# Mutating a minibinder against microsomal glutathione S-transferase 1

The target was microsomal glutathione S-transferase 1 from Obtectomera.

Target sequence: MSQATRCQLVTPRARSDIKKPITEINMVPMSLIQPAVRSYIVYSSILALKVLGMSVLTGIVRHKKKVFANEEDAKPTRGVVKYDDPDVERVRRAHLNDLENIPAFWLLGALYLTTEPSAALATLLFRVYAAGRIAHTLVYAVKPLPQPARGIAYGIPYLINLFMGVKIVFHYISAL

Starting binder sequence: SEEELIKALEEFFDDYLEFTIRYYEAAKTDDPDGEPEFQEAAERLYEKFEELAALFLEELAESQ

Predicted structure:
């Protein structure tokens, strides 16, 4: 009989007056739909694909230079075994630089989201980070350029990680 | 302020794309270092880097 009346009694849902438990479920689903979280997922995935692609880049340079790490790889192209070719070593070092720096972004970016940053700032931090890592590979390994180009390509992503890390620490240390 | 940092990041992103384009064009030559438009873009980007670093530090100080 009074189904409409019962619906009206549930009116305050829009205000979210009900304090949701901090323990998990409401935080996780809302985080997954937020623009900052989607941006993190996109750019973190691009960086993962970039890291996977560094092995392909190494192979392209080895093939172009016909310089390999063992005889089994050198034979099909009539190449040579060489461990210190400058062009190959630049790509290998850029790959190692990715592995030294990008994992920190994956951790700090995820933790930074828990500080509830503005979506605009978080998205720009992630976008500029990803662009900087791509540019670092370009200016360090593909077509090496002198300073300041290389320092800037490395430095901006490093500053972004540092900024996020310090913000995370300041956000939570006051509660200890 | 956060608004200043957001604006600086947007401007830096645009300048970084321009730098990347100039780098790609210079990399087609055998003397990328000799390309004056690339060198000017790199110097502008360095100046923006210093500005952005200062804004990062300022924003961190405001977090306290």
């Amino acid at each position: 009989m009074s189904q409409a009346t019962r619906c009206q009694l549930v009116t305050p849902r829009a205000r979210s007056d009900i304090k949701k438990p901090i323990t998990e479920i409401n935080m996780v689903p809302m985080s997954l739909i937020q623009p900052a979280v989607r941006s993190y997922i996109v750019y973190s995935s691009i960086l993962a694909l970039k890291v996977l692609g560094m092995s392909v880049l190494t192979g392209i340079v080895r093939h172009k230079k016909k310089v390999f790490a063992n005889e089994e790889d050198a034979k099909p192209t009539r190449g040579v075994v060489k461990y210190d070719d400058p062009d190959v070593e630049r790509v290998r070092r850029a790959h190692l630089n990715d592995l030294e720096n990008i994992p920190a972004f994956w951790l700090l970016g995820a933790l930074y989201l828990t500080t509830e940053p503005s979506a605009a700032l978080a998205t720009l931090l992630f976008r500029v980070y990803a662009a900087g890592r791509i540019a670092h590979t370009l200016v360090y390994a593909v077509k090496p350029l002198p300073q300041p180009a290389r320092g800037i390509a490395y430095g901006i992503p490093y500053l972004i990680n540092l900024f996020m890390g310090v913000k995370i620490v300041f956000h939570y240390i006051s509660a200890l | 302020s956060e608004e200043e940092l957001i604006k600086a990041l947007e401007e830096f992103f645009d300048d970084y794309l321009e730098f990347t384009i100039r780098y790609y064009e210079a990399a087609k030559t055998d003397d990328p270092d000799g390309e004056p438009e690339f060198q000017e873009a790199a110097e502008r980007l360095y100046e923006k880097f210093e500005e952005l670093a200062a804004l990062f530090l300022e924003e961190l100080a405001e977090s306290q």

All structures and effects on binding below were predicted by a model, and none was measured.

## Step 1

According to the prediction, mutating binder Ala27 to Glu and Leu52 to Phe made the binder far worse at holding the target. Ala27, in the first helix, had rested against target Lys143, while Leu52, in the second, had grazed target Ile156. The mutant could not be placed reliably, so the cause remained unclear.

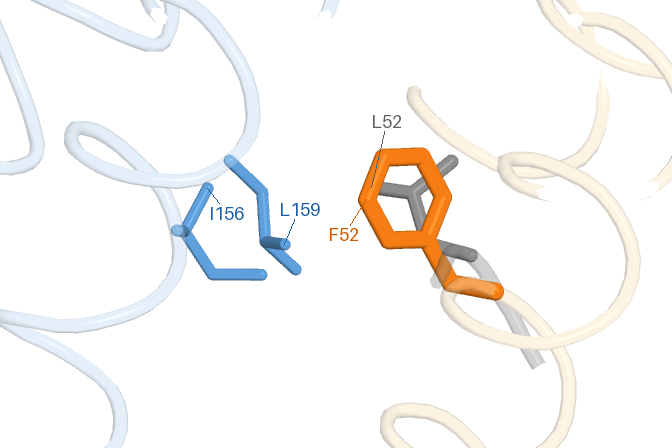
Leu52 to Phe near target Ile156 and Leu159, with the old side chain gray, the new one orange and target residues blue. Here and below, any dashes link polar atoms that lie close in one sampled model; some don't hold up in repeat predictions, and the text doesn't count them.

## Step 2

In this model, Phe13 to Asp with Tyr23 to Ile appeared to leave binding about unchanged, and the starting design remained the current lead. Asp13 kept its contact with target Val128 and formed a salt bridge with target Arg127. Ile23 still touched target Leu138 and Val139 but lost the tyrosine's backbone hydrogen bonds. A gain and a loss may have cancelled in the first helix.

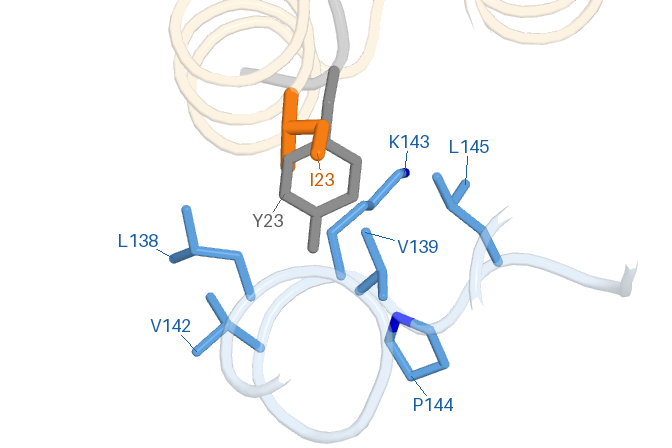
Tyr23 to Ile beside target Leu138, Val139, Lys143 and Leu145.

## Step 3

The Glu2 to Ala, Leu45 to Phe mutant was expected to bind far less avidly than the current lead. Near the binder's N-terminus, Glu2 had hydrogen-bonded to target Ser118, which alanine's side chain cannot do. Leu45, in the second helix, had lain against target Ile152. No dependable complex emerged to show which mutation mattered.

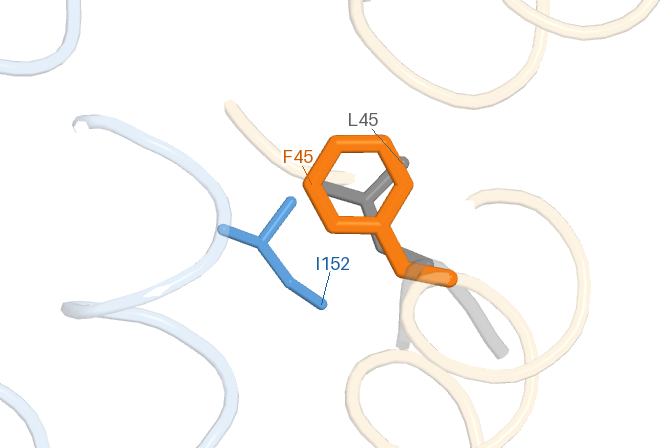
Leu45 to Phe next to target Ile152.

## Step 4

According to the prediction, Tyr24 to Leu with Phe38 to Tyr made the binder far better at holding the target, and this became the current lead. Tyr38, in the second helix, retained the contact with target Leu145 and added a hydrogen bond to Gln147 in the same loop, plausibly through its new hydroxyl. Leu24 just reached target Leu138, whereas Tyr24 had made no consistent contact. Binder Tyr23 also gained a hydrogen bond to the backbone of target Leu145. The loop seemed better held, though neither mutation could be credited alone.

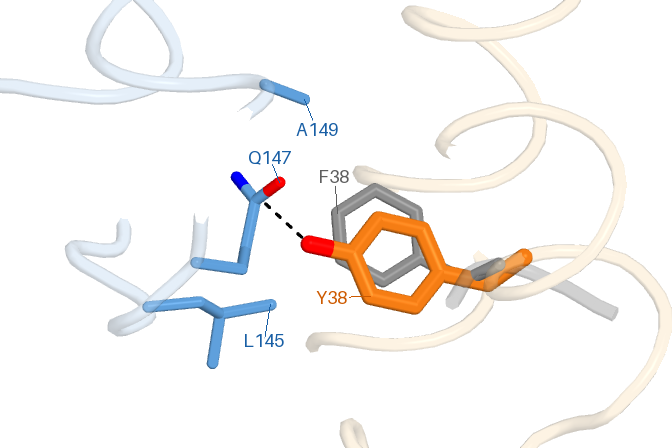
Phe38 to Tyr with target Leu145, Gln147 and Ala149.

## Step 5

In this model, Leu9 to Trp appeared to leave the binder far worse at binding the target. Leu9, in the first helix, had nestled against target Leu124 and Leu125. The mutant had no trustworthy bound structure, but the large indole was perhaps a poor fit for this leucine patch.

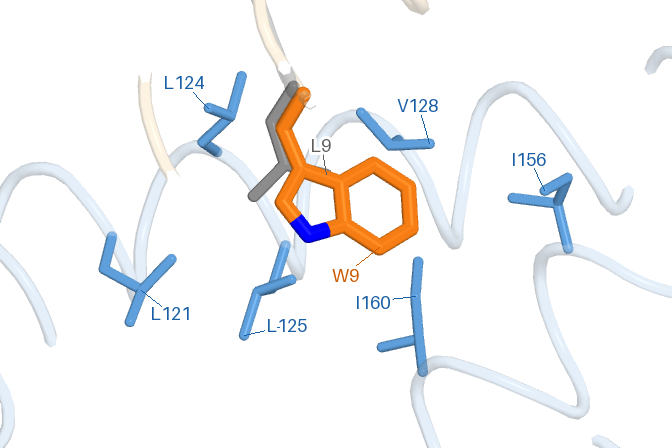
Leu9 to Trp among target Leu121, Leu124, Leu125 and Val128.

## Step 6

The Pro32 to Lys, Phe56 to Ile mutant was expected to bind far less avidly than the current lead. In the binder's connecting loop, Lys32 gave up proline's contact with target Leu145. In the second helix, Phe56 had spanned target Leu125, Leu159 and Phe163, but the shorter Ile56 reached only Phe163. Either loss of hydrophobic packing could have contributed.

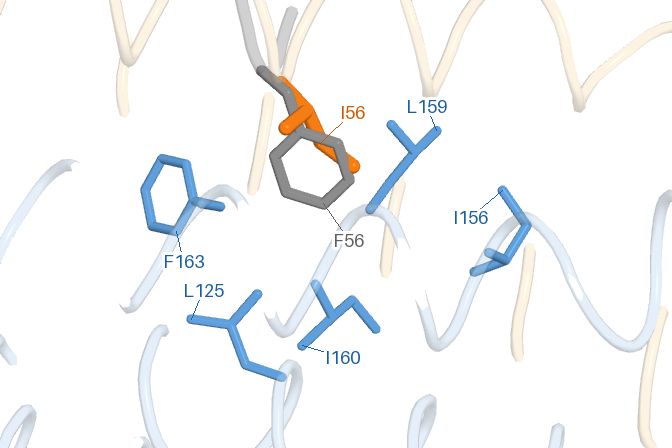
Phe56 to Ile facing target Leu125, Leu159 and Phe163.

## Step 7

According to the prediction, Tyr16 to Trp with Ala42 to Ser made the binder far worse at holding the target. In the first helix, Tyr16 had touched target Gly132, Ala153 and Ile156; Trp16 shifted onto Ala135, Ile152 and Ala153. Position 42 stayed marginal to the interface, and binder Tyr23 lost its hydrogen bond to target Leu145. The larger ring may have disturbed the fit, although the serine could not be ruled out.

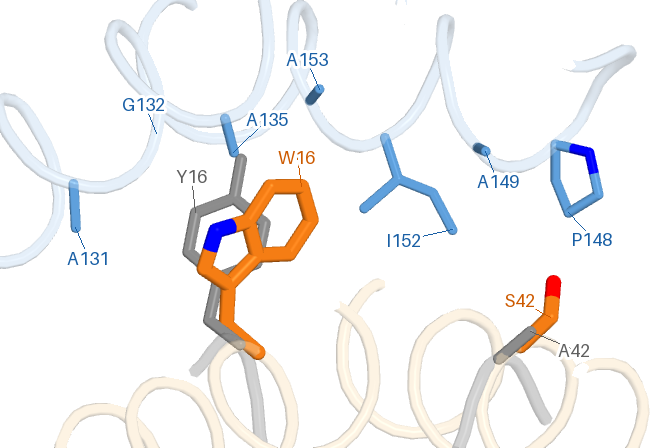
Tyr16 to Trp and Ala42 to Ser near target Gly132, Ala135, Pro148, Ile152 and Ala153.

## Step 8

In this model, Phe13 to Leu with Leu24 to Met appeared to leave the binder worse at binding the target. Leu13 kept target Arg127 and Val128 but no longer reached Ala131, while Met24 settled against target Leu138 and Lys143. The added packing brought no net benefit, and the contacts did not identify which mutation was responsible.

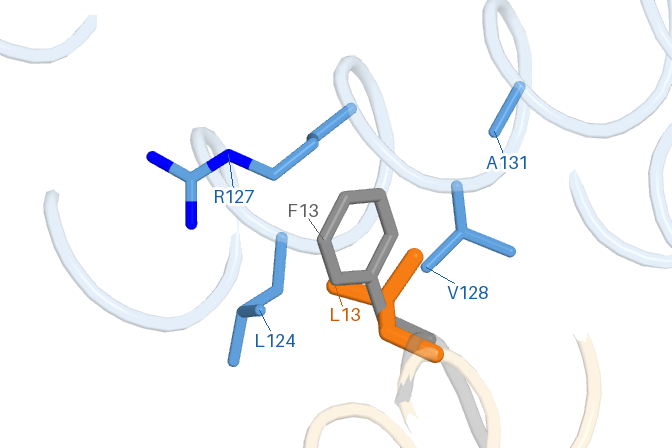
Phe13 to Leu beside target Arg127, Val128 and Ala131.

## Step 9

The Leu9 to Ile, Phe56 to Asn mutant was expected to bind far less avidly than the current lead. Both original residues had touched target Leu125, from different binder helices. The model settled on no clear arrangement. A polar amide probably suited this oily surface poorly, and isoleucine's different branching may have added to the cost.

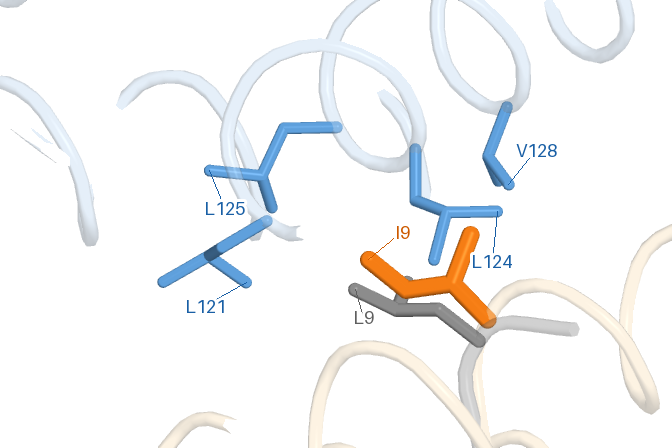
Leu9 to Ile, with the variant laid onto the earlier design's pose, near target Leu124 and Leu125.

## Step 10

According to the prediction, Tyr16 to Met made the binder better at holding the target, and the mutant became the current lead, with Leu24 and Tyr38 carried along. Where the tyrosine had reached across to target Ala153 and Ile156, Met16 lay along Ala131, Gly132 and Ala135. These small residues leave a shallow, nonpolar surface on the target helix, which a slender, flexible chain probably followed better than a rigid ring.

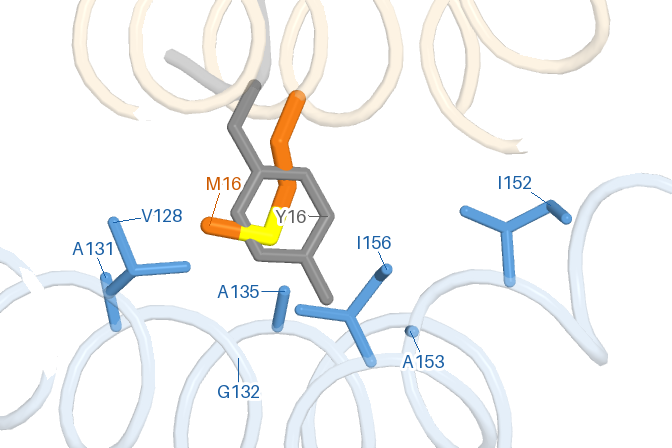
Tyr16 to Met with target Ala131, Gly132, Ala135, Ala153 and Ile156.

## Step 11

In this model, Thr20 to Ile appeared to leave the binder worse at binding the target. Thr20, in the first helix, had only skimmed target Ala135 and Leu138, whereas Ile20 pressed against Ala135. Binder Tyr23 shifted toward target Leu138, losing Arg150 and its hydrogen bond to Leu145, and binder Phe19 lost target Gln147. The extra bulk seemed to unsettle its neighbours.

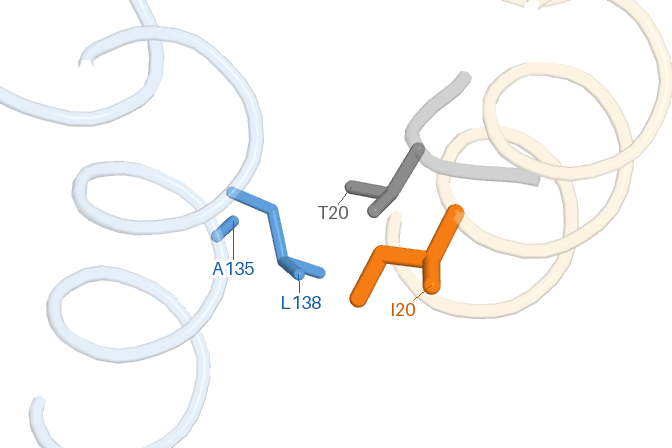
Thr20 to Ile next to target Ala135 and Leu138.

## Step 12

The Phe56 to Met mutant was expected to bind about as well as the current lead, which was retained. Met56 kept target Ile160 and Phe163 while losing Leu125 and Leu159. A long hydrophobic side chain apparently sufficed here without being aromatic.

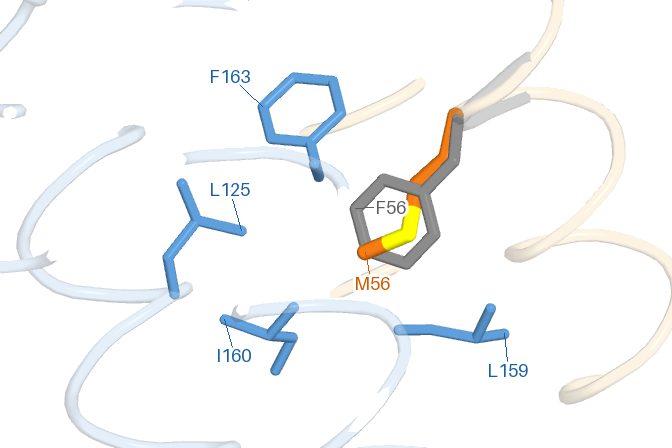
Phe56 to Met facing target Leu125, Leu159, Ile160 and Phe163.

## Step 13

According to the prediction, Leu60 to Tyr made the binder worse at holding the target. Near the end of the second helix, Leu60 had fitted among target Phe163, Val166 and Lys167. Tyr60 touched only Val166, suggesting that the flat ring could not occupy the same niche.

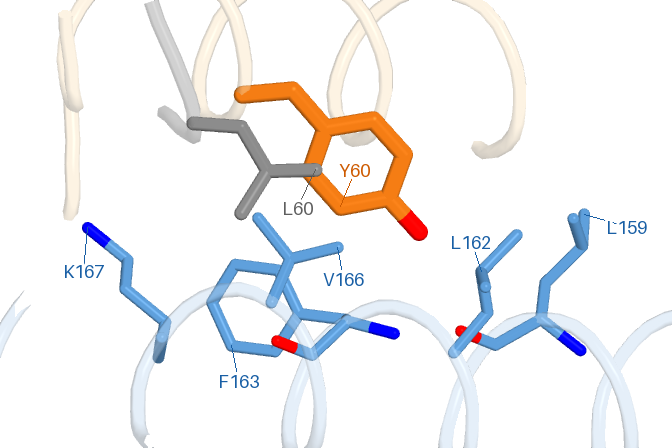
Leu60 to Tyr beside target Phe163, Val166 and Lys167.

## Step 14

In this model, Leu45 to Trp appeared to leave the binder far worse at binding the target. Trp45 still met target Ile152, but binder Phe12 lost that residue, and binder Phe19 lost target Gln147 and Ala149. The indole probably crowded out neighbouring packing, in keeping with the result for the pair containing Phe45 in step 3.

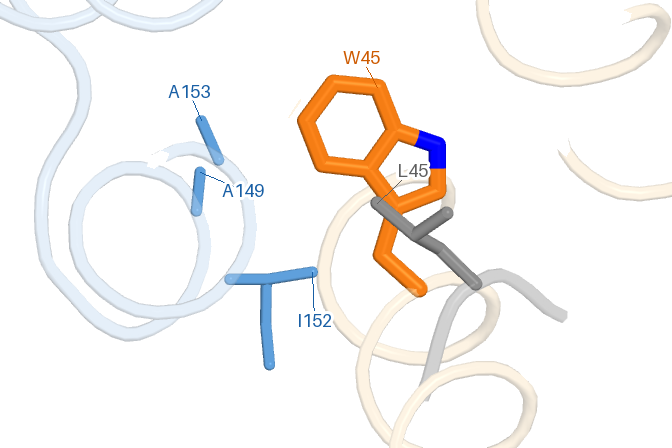
Leu45 to Trp near target Ala149, Ile152 and Ala153.

## Step 15

The Thr29 to Asp, Phe56 to Met mutant was expected to bind less avidly than the current lead. In the binder's loop, Thr29 had brushed target Lys143, but Asp29 made no lasting contact despite its complementary charge. Met56 held target Leu159 and Phe163, while contacts with target Gln147, Ala149 and Arg150 were lost elsewhere. Since Met56 alone had been neutral, the aspartate was the likelier cause.

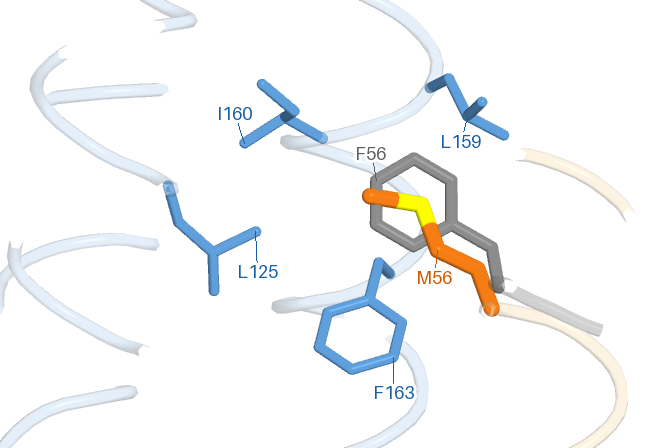
Phe56 to Met with target Leu125, Leu159, Ile160 and Phe163.

## Step 16

According to the prediction, Tyr23 to Ile with Phe49 to Tyr made the binder worse at holding the target. Tyr23 had hydrogen-bonded to the backbone of target Val139, Lys143 and Leu145, whereas Ile23 merely rested on Lys143 and Leu145. In the second helix, Tyr49 kept target Gly155, Ile156 and Leu159 but lost Ile152. The missing hydrogen bonds offered a plausible explanation, though both positions had changed.

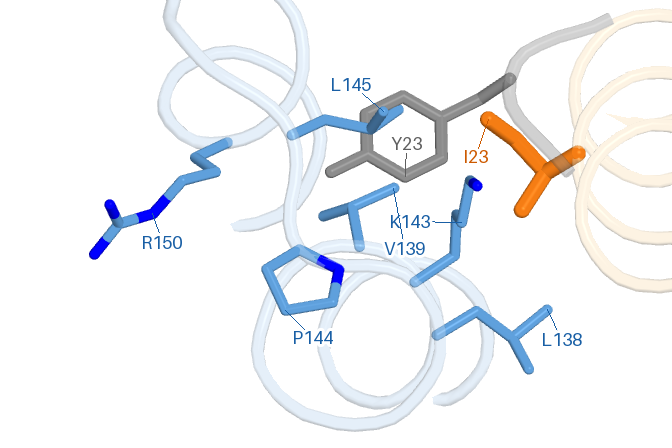
Tyr23 to Ile beside target Val139, Lys143, Leu145 and Arg150.

## Step 17

In this model, Thr20 to Ile with Ala26 to Leu appeared to leave the binder far worse at binding the target. Ile20 again leaned on target Ala135, and Leu26 lost alanine's light touch on target Leu145. Binder Phe12, Met16 and Phe19 all shed contacts. The drop exceeded that for Ile20 alone, so enlarging position 26 probably added to the disruption.

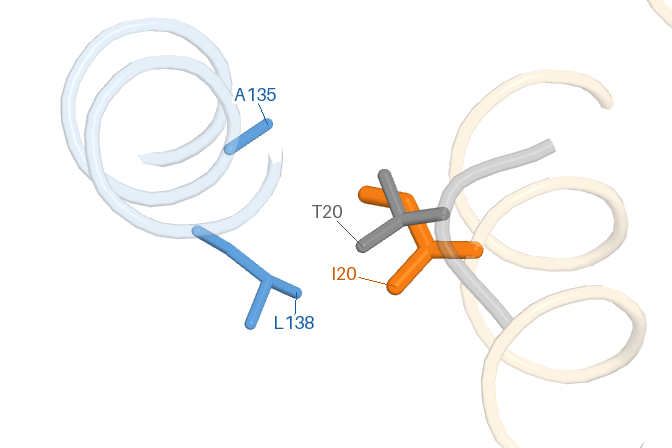
Thr20 to Ile with target Ala135 and Leu138.

## Step 18

The Tyr23 to Ile mutant was expected to bind far less avidly than the current lead. Its backbone hydrogen bonds vanished, as did the packing of binder Phe19 and Tyr38 on target Gln147 and of binder Pro32 on target Leu145. Tyr23 therefore seemed to anchor the target loop. The milder outcomes in steps 2 and 16 might have reflected compensation by the accompanying mutations or, in step 2, a different lead.

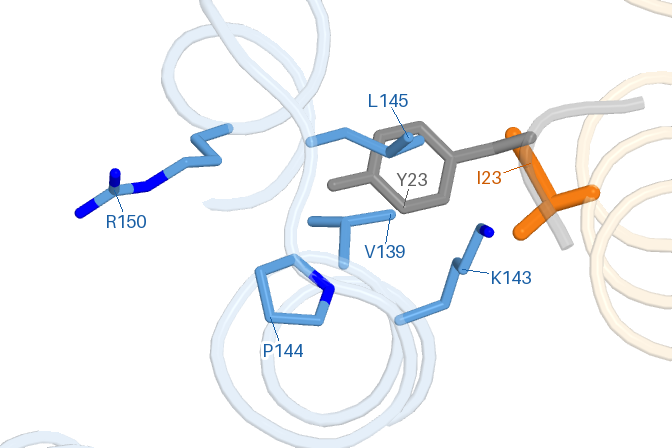
Tyr23 to Ile near target Val139, Lys143, Pro144, Leu145 and Arg150.

## Step 19

According to the prediction, Phe56 to Met with Gln64 to Ala made the binder no better or worse at holding the target, and the current lead stood. Met56 covered target Leu159, Ile160 and Phe163. At the binder's C-terminus, Ala64 touched target Phe170 as glutamine had, suggesting that the amide was dispensable.

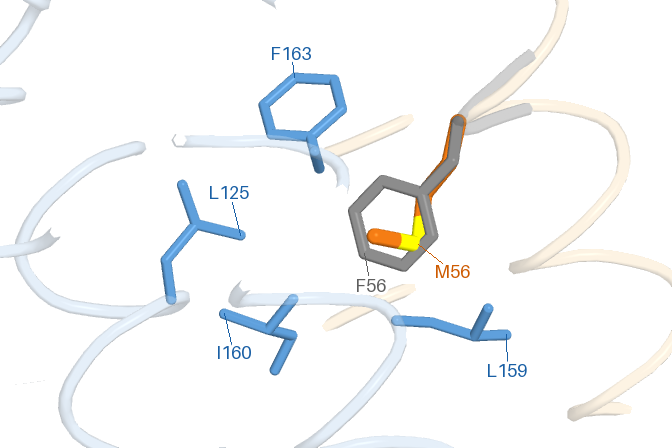
Phe56 to Met among target Leu125, Leu159, Ile160 and Phe163.

## What the predictions favored for this target

The best design came from step 10 and carried Tyr16 to Met, Tyr24 to Leu and Phe38 to Tyr. It was predicted to bind far better than the starting design, with a confidently modelled interface.

Final binder sequence: SEEELIKALEEFFDDMLEFTIRYLEAAKTDDPDGEPEYQEAAERLYEKFEELAALFLEELAESQ

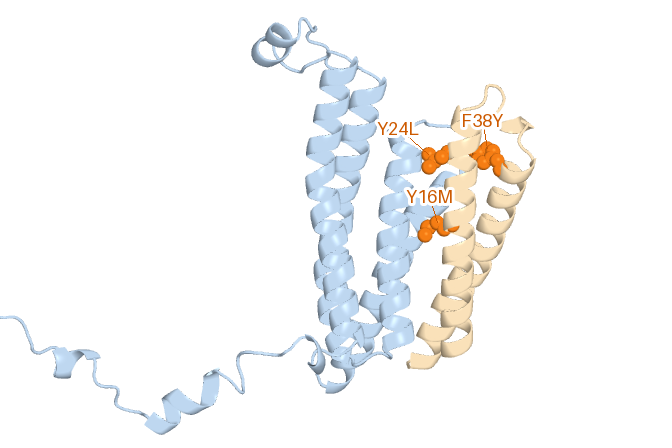
The final complex, with the target pale blue, the binder pale orange and side chains that differ from the start as orange spheres.

The predictions favored closely fitted hydrophobic side chains along the target's helices. Binder Leu9, Phe12 and Phe13 covered the stretch from target Leu124 to Ala131, and flexible Met16 suited the shallow surface around Gly132. Binder Leu45, Phe49, Phe56 and Leu60 followed the target helix from Ile152 to Lys167. Position 56 accepted methionine as well as phenylalanine, whereas isoleucine and asparagine appeared only in unfavorable pairs.

At the target loop from Lys143 to Gln147, the model favored Tyr23, which combined packing with backbone hydrogen bonds, supported by binder Phe19, Pro32 and Tyr38. Tyr38 helped only as tested together with Leu24, and its hydrogen bond was absent from the final model. Binder Glu2 and Ser63 added hydrogen bonds to target Ser118 and Lys167 at the edges, though their value was never isolated.

The predictions argued against replacing the leucines at binder positions 9, 45 and 60 with large aromatic residues, adding bulk at position 20 and probably 26, placing aspartate at 29, or giving up the tyrosine at 23.